# A minibinder for a CHAP domain, mutant by mutant

A tyrosine on one of the target's helices faced the starting binder, its ring available for nonpolar contact and its hydroxyl for hydrogen bonding. The target was a CHAP domain-containing protein from Enterobacterales, possibly a single domain of it, and the binder had 92 residues.

Target sequence: MAWDKHKAVEYARIHAGNSSQKRCAHFVSEAIRHGGAHIHNTPHAKDMASNLYAAGFRPVFGEPREGDIAVIQPIAGHPSGHTSIYDGHGTWYSDFKQYSMYPGAAWRNARPAYQLYRQD

Starting binder sequence: DKNISQKNIDASVDKKLKKFLKKKLGKSAKQYLLHVLIDKKGNILMVAAANGEGKQQPDSPELRKLAKKAVKKAGLSKTEKKTLIIFLVKNQ

Folding the sequences together gives this model.
Amino acid sequence: MAWDKHKAVEYARIHAGNSSQKRCAHFVSEAIRHGGAHIHNTPHAKDMASNLYAAGFRPVFGEPREGDIAVIQPIAGHPSGHTSIYDGHGTWYSDFKQYSMYPGAAWRNARPAYQLYRQD
Amino acid sequence: DKNISQKNIDASVDKKLKKFLKKKLGKSAKQYLLHVLIDKKGNILMVAAANGEGKQQPDSPELRKLAKKAVKKAGLSKTEKKTLIIFLVKNQ
């Protein structure tokens, strides 16, 4: 079944808050489901990769595109990692609106490993 | 079946794999991420590696060989179902 990345991104944009709610995995999973892909829930972003793979997403390389899912590994103070969906135009949505894939200064300073996942 | 288990490993990998990751993904990267998808018998179905600087190493025969040793060292040569193993390799 085809998924609709445009619907997923729009859902994420509408529902993203102004600041972290510590619920990024839930929000991104809901957006993916709204786009029509069947993804299971997990409480922690660092554990999302297998759910993404099972839902038909695959690791991708190169520049991010609309509907790409970032999964970022944990850093000090953030043991769950982080996840977000890309709008194609510079904005990433999780439980809040982010103007870069790394959602804040601690993440940008640490530059933890990450992987982008895509389903066309 | 679409169910895939996940195992996150934050343990040291052998010297050869770490040297390969440094060569392909840069010596100055703070950490590397290695994805290894295995079947129930431990056969490698997919590998990929990345860092936090945008460098990536897609699937290759050399990476598969090195990853197979890492899977064996982690005790994951047999599993109940297809498993995605995430190795977090810190660059000290």

Every structure and binding outcome here came from computation, not experiment. Mutations always refer to the binder, and each mutant was built on the running best, initially the starting design.

## 1. Q6S, L37F, L84V

Q6, in the binder's first strand, hydrogen-bonded to the target's K46, A49 and S50 backbone. Binder L37 (second strand) touched target Y53, and L84 (fourth strand) touched target A49 and S50. The mutant showed poorer predicted binding. F37 and V84 both met Y53, but S6 reached only S50, so the shorter side chain may have been the cost.

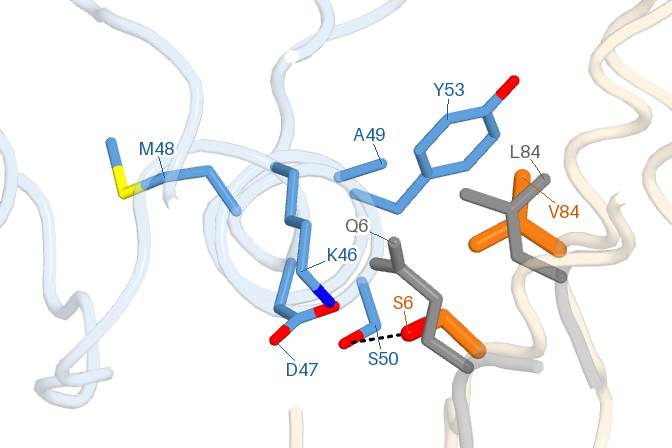
Q6S and L84V near target K46, A49, S50 and Y53, with old side chains gray, new ones orange and target residues blue. The close-ups each come from a single predicted structure, whose polar contacts are dashed; only those that persist from model to model count as bonds in the text.

## 2. M46E, E53D

M46, in the binder's third strand, rested on target P59, while the loop residue E53 formed a salt bridge with target R111. The model suggested that these mutations enhanced recognition, and both were carried forward. D53 kept its bridge and E46 formed one with target R58. The added charge pairing plausibly helped, though neither mutation was tested alone.

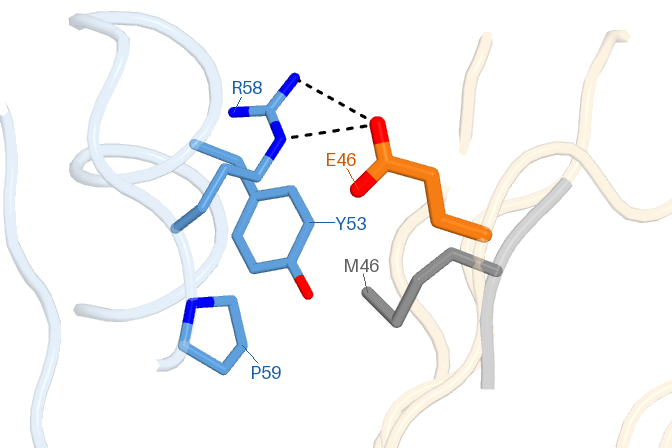
M46E beside target Y53, R58 and P59.

## 3. I4V, S5T, Q6V

The binder's loop residue I4 lay against target S50, Y53 and A54. Next to it, S5 grazed S50 and Q6 bonded to the target backbone. Applied to the running best, the mutations strongly disfavored predicted binding, and no reliable pose emerged. Valine cannot make glutamine's side-chain hydrogen bonds, which was one possible cause.

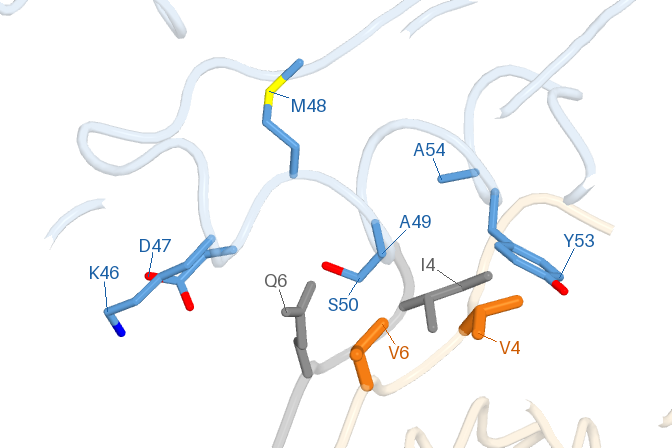
Q6V and I4V near target K46, D47, S50, Y53 and A54.

## 4. N8Q

N8, in the binder's first strand, hydrogen-bonded to target D47. The mutation made the binder far less sticky in the model. Q8 found no lasting partner, and binder I4 left its helical patch. An extra methylene may have put the amide out of register with D47.

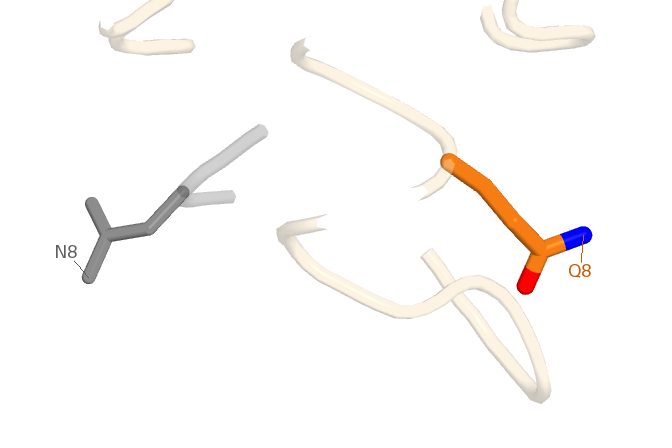
N8Q, with the old binder laid onto the new pose.

## 5. Q57L

Q57 sat in a binder loop without steady target contact. Predicted affinity was much lower than for the running best. L57 brushed target F61, while binder I4 lost its packing. The local contacts did not explain this distant effect.

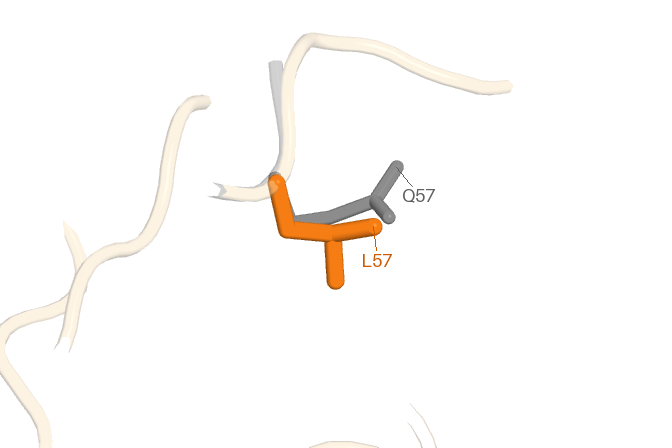
Q57L, with no target residue close enough to draw.

## 6. L37F

Binder L37 packed against target Y53. Predicted recognition improved over the running best, and F37 was kept. The new ring also met Y53, binder E46 gained a hydrogen bond to that tyrosine, and binder A48 touched target F61. Aromatic packing probably suited this spot, suggesting that the first mutant had suffered from its other mutations.

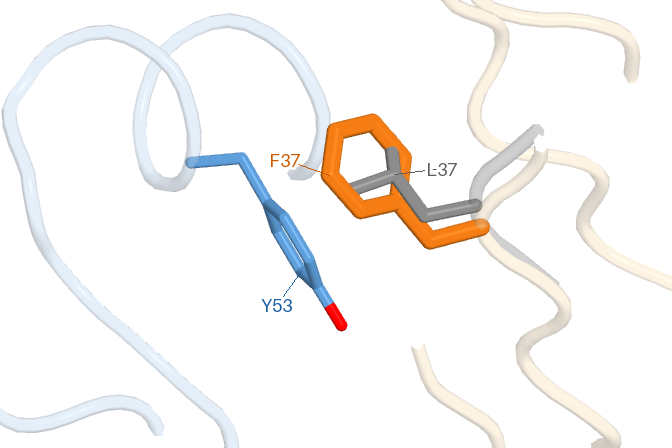
L37F beside target Y53.

## 7. Q57L

In the updated binder, Q57 only skimmed target F61. The mutant showed far poorer predicted binding. L57 made no steady contact, binder I4 left target Y53 and A54, and Q6 lost its bond to target K46. Glutamine may have supported the loop's shape, though the contacts did not establish this.

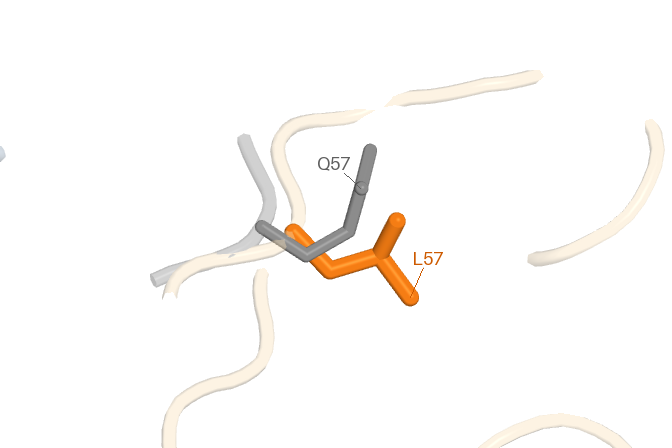
Close-up of Q57L, with no target residue in range.

## 8. I4H, E46Q, Q56L

Binder I4 covered target S50, Y53 and A54, E46 bonded to Y53, and the loop residue Q56 touched target F61. The model suggested that these mutations severely hindered recognition. They altered a nonpolar contact, a charge and a loop amide together, and without a trustworthy pose none could be singled out.

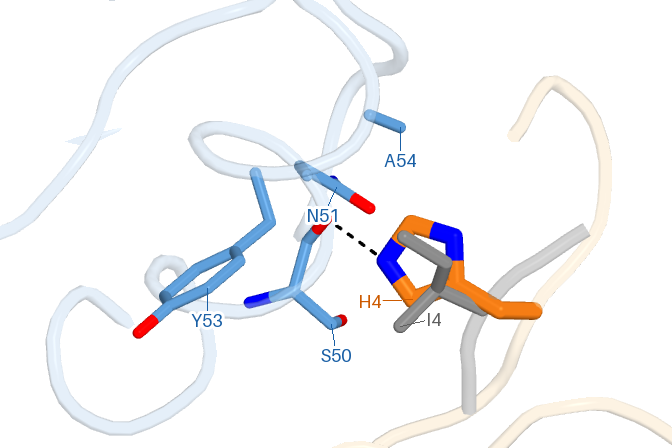
I4H near target S50, N51, Y53 and A54.

## 9. N8Q

Binder N8 still bonded to target D47. Applied to this running best, the mutation strongly disfavored predicted binding. Q8 missed D47, binder I4 lost Y53 and A54, and Q6 lost K46. The binder's whole N-terminal segment appeared to have loosened.

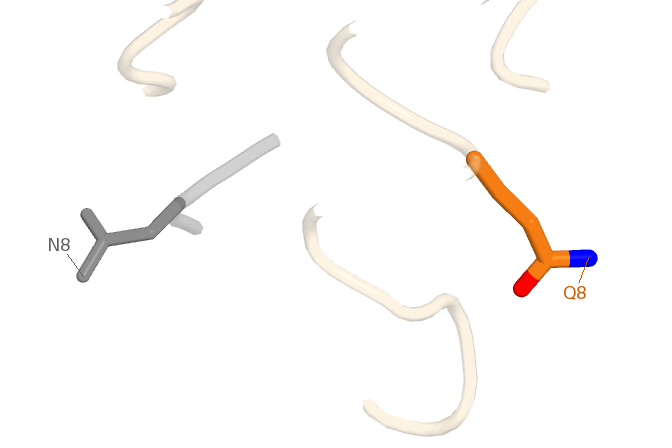
N8Q, with the previous binder superposed on the mutant's pose.

## 10. D53Y, L84W

Binder D53 paired with target R111, and L84 lay against target A49 and Y53. The mutations made the modelled binder much less sticky, leaving no credible pose. Removing the carboxylate could have been responsible, as could crowding the target helix with tryptophan.

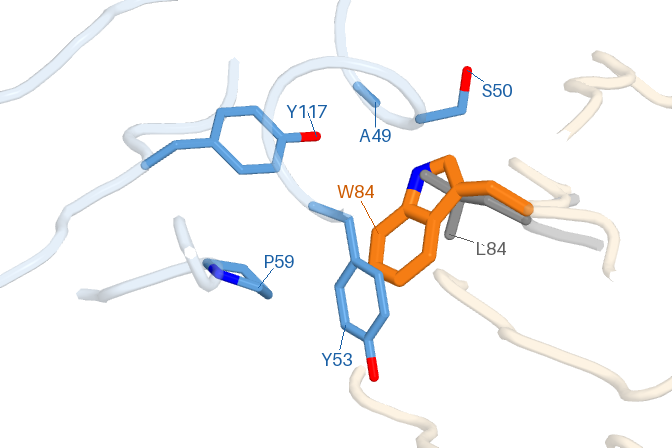
L84W among target A49, S50, Y53, P59 and Y117.

## 11. N8Q, K30Q, A50G

Binder N8 bonded to target D47, the loop residue K30 lay near the like-charged target R111, and A50 (third strand) grazed target A113 to Q115. Predicted affinity was far lower, and the placement was unreliable. Any relief of charge repulsion may have been outweighed by losing the asparagine or by putting flexible glycine in a strand.

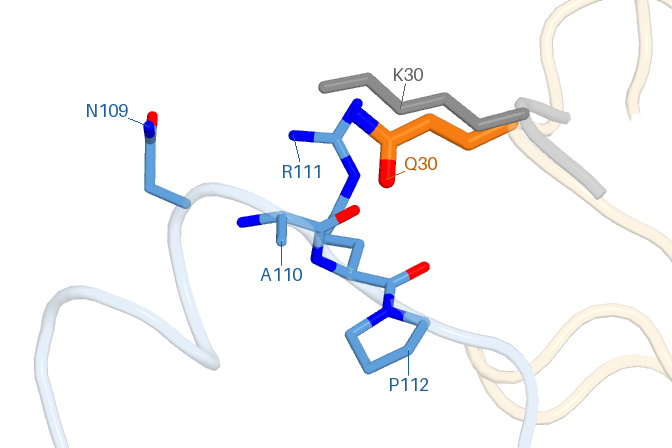
K30Q near target N109 to P112, with the mutant laid onto the earlier design's pose.

## 12. I4Y, Q6H

Binder I4 packed on the target helix, and Q6 bonded to S50 and the nearby target backbone. Predicted recognition about equalled that of the running best, which was retained. Y4 covered Y53 and A54, while H6 bonded to the backbone of K46, D47 and S50. Histidine's ring nitrogens apparently stood in for the amide.

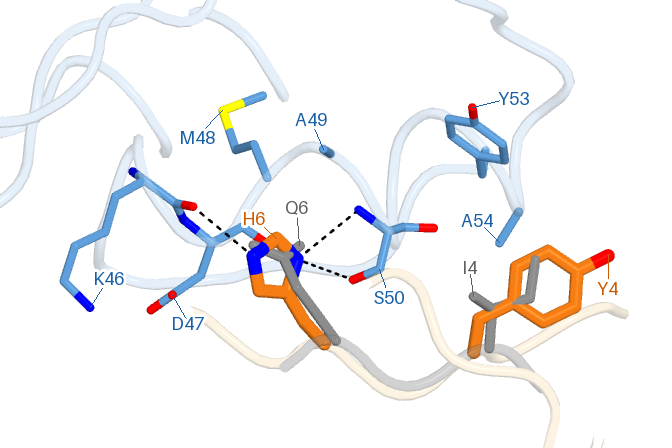
Q6H and I4Y beside target K46, D47, S50, Y53 and A54.

## 13. N8L, D53E

Binder N8 bonded to target D47, and D53 paired with target R111. The mutant showed much poorer predicted binding. E53 preserved the salt bridge, whereas L8 merely brushed target Q73. Leucine's inability to hydrogen-bond with D47 was the likelier cause.

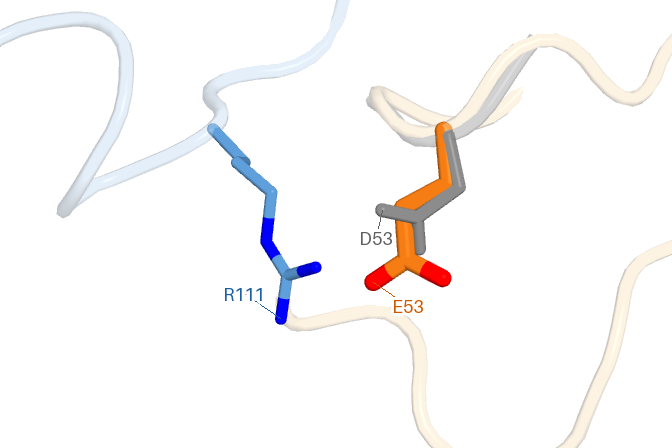
D53E beside target R111.

## 14. N3D, H35N, N91S

The binder's loop residues N3 and N91 had no steady target partners. H35, in its second strand, touched target Q115 and hydrogen-bonded to Y117. The model suggested enhanced recognition, and all three mutations were carried forward. D3 and S91 made no lasting contacts, and N35 only grazed target P59, Q115 and Y117, so the contacts left the gain unexplained.

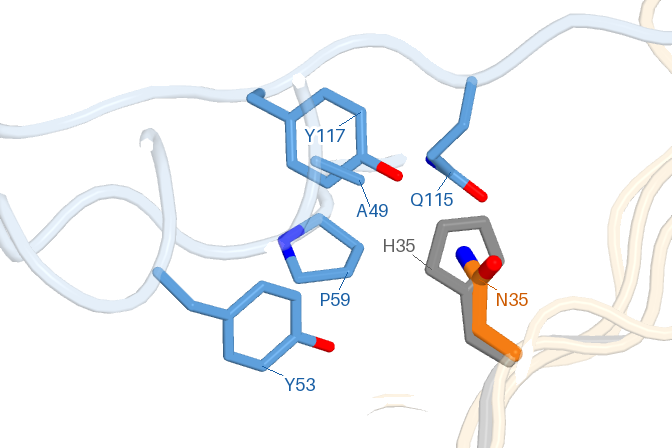
H35N near target Y53, P59, Q115 and Y117.

## 15. N8Q, F20L, T79V

Binder N8 bonded to target D47, while F20 (helix) and T79 (loop) made no steady target contact. Together the mutations strongly disfavored predicted binding. None of the new residues engaged the target, and binder I4 lost its packing. This resembled earlier N8Q mutants, although effects on the binder's fold were also possible.

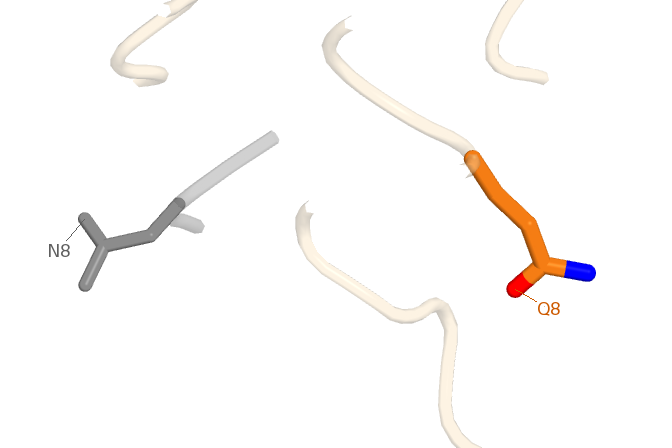
N8Q, with the old binder placed on the new pose.

## 16. I4F, F37Y, Q56K

Binder I4 and F37 both touched target Y53, and Q56 touched target F61 and bonded to the G62 backbone. The mutant was predicted to be far less sticky. F4 and Y37 preserved their packing, but K56 lost G62 and binder E46 lost its bond to Y53. Those missing hydrogen bonds may have contributed.

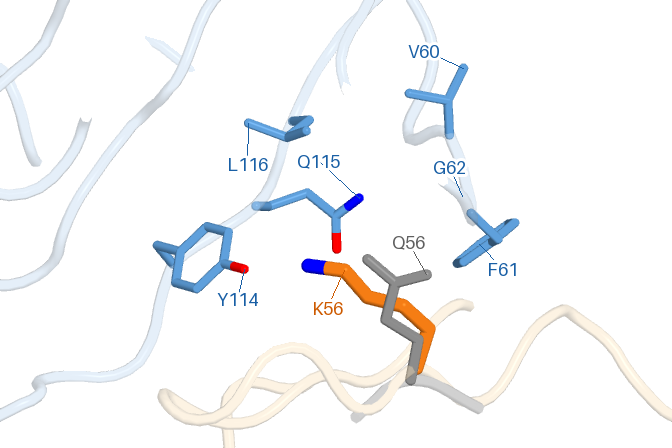
Q56K near target V60, F61, G62 and Q115.

## 17. N8Q, T79V

Binder N8 held target D47, and T79 had no steady partner. Predicted affinity fell far below the running best, with no dependable pose. Losing the D47 bond or the threonine's hydroxyl could have mattered.

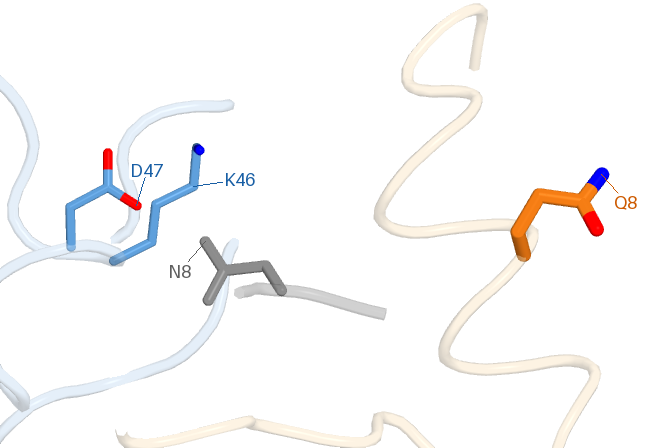
N8Q near target K46 and D47, with the mutant laid onto the earlier design's pose.

## 18. N8Q

Binder N8, bonded to target D47, was now mutated alone. Predicted recognition was about equal to that of the running best, which stayed in place. Q8 again missed D47 and binder I4 lost its packing, but K30 bonded to the target's N109 backbone, L33 met target A113, and F37 met target P59. These gains may have compensated, suggesting that the cost of N8Q depended on the surrounding sequence and pose.

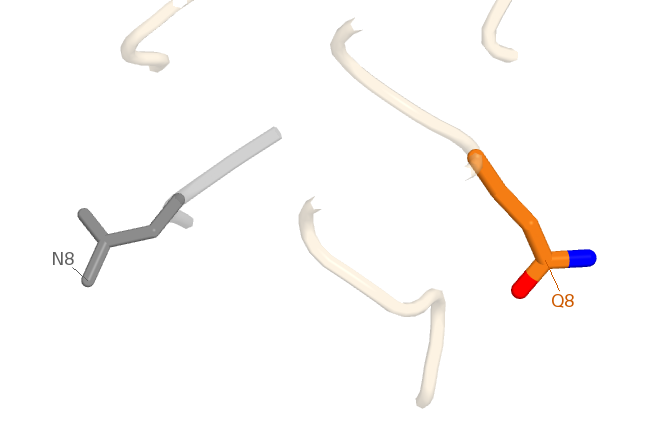
N8Q, with the earlier binder overlaid on the new pose.

## 19. D1Y, I4V, L88Y

Binder D1 grazed target Y53 and A54, I4 packed on the same helix, and L88 (fourth strand) touched target Q73. The mutant showed far poorer predicted binding. Y1 reached target H38 and H40, and Y88 bonded to Q73, but V4 lost Y53 and binder Q6 lost a hydrogen bond to S50. The new contacts apparently did not repay the weaker grip on the helix.

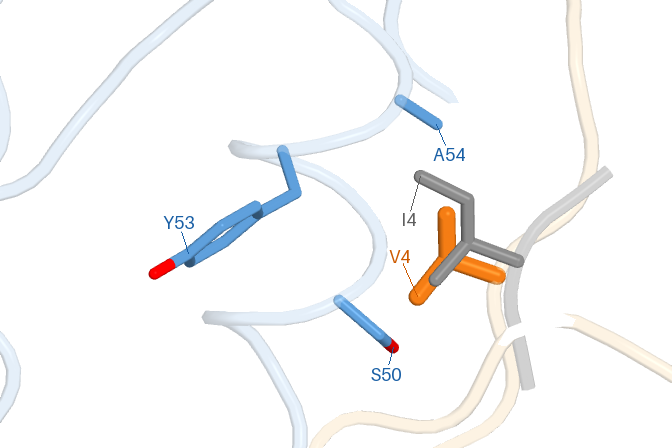
I4V beside target S50, Y53 and A54.

## The best design

Mutant 14 was the overall best, carrying N3D, H35N, L37F, M46E, E53D and N91S. Its predicted binding was far better than the start's, and its interface was modelled with confidence.

Final binder sequence: DKDISQKNIDASVDKKLKKFLKKKLGKSAKQYLLNVFIDKKGNILEVAAANGDGKQQPDSPELRKLAKKAVKKAGLSKTEKKTLIIFLVKSQ

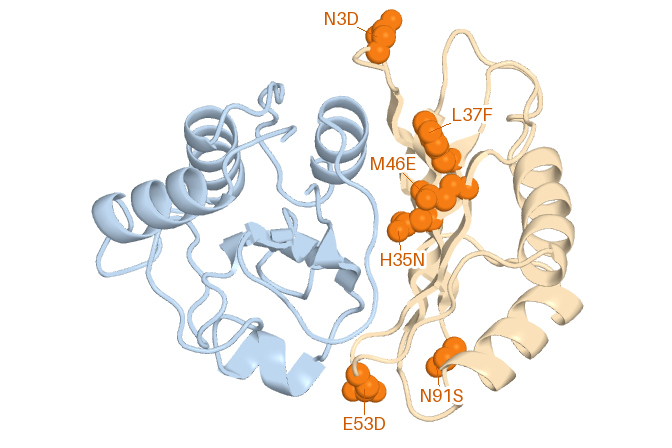
The final complex, with the target pale blue, the binder pale orange and side chains that differ from the start as orange spheres.

## What the target wanted

The predictions favored nonpolar packing around target Y53, supplied by binder I4, F37 and L84, with a hydrogen bond from E46. Phenylalanine at 37 was the only improvement isolated by a single mutation. Binder position 6 suited a polar side chain able to reach the target backbone near K46 and S50, either glutamine or, alongside Y4, histidine. Asparagine at 8 was the safest partner for target D47.

Elsewhere, the favored designs kept a carboxylate at binder position 53 for target R111, and Q56 for target F61 and G62. Binder A48 and P58 also covered F61, while Q31, L33 and L88 met the target around P112 to Y114 and Q73, though most of these were never varied.

The predictions argued against leucine at binder position 57 and, in most backgrounds, glutamine at 8. With less certainty, since they came in combinations, they also disfavored valine at 4, short side chains at 6, replacing Q56, and pairing tryptophan at 84 with loss of the acid at 53.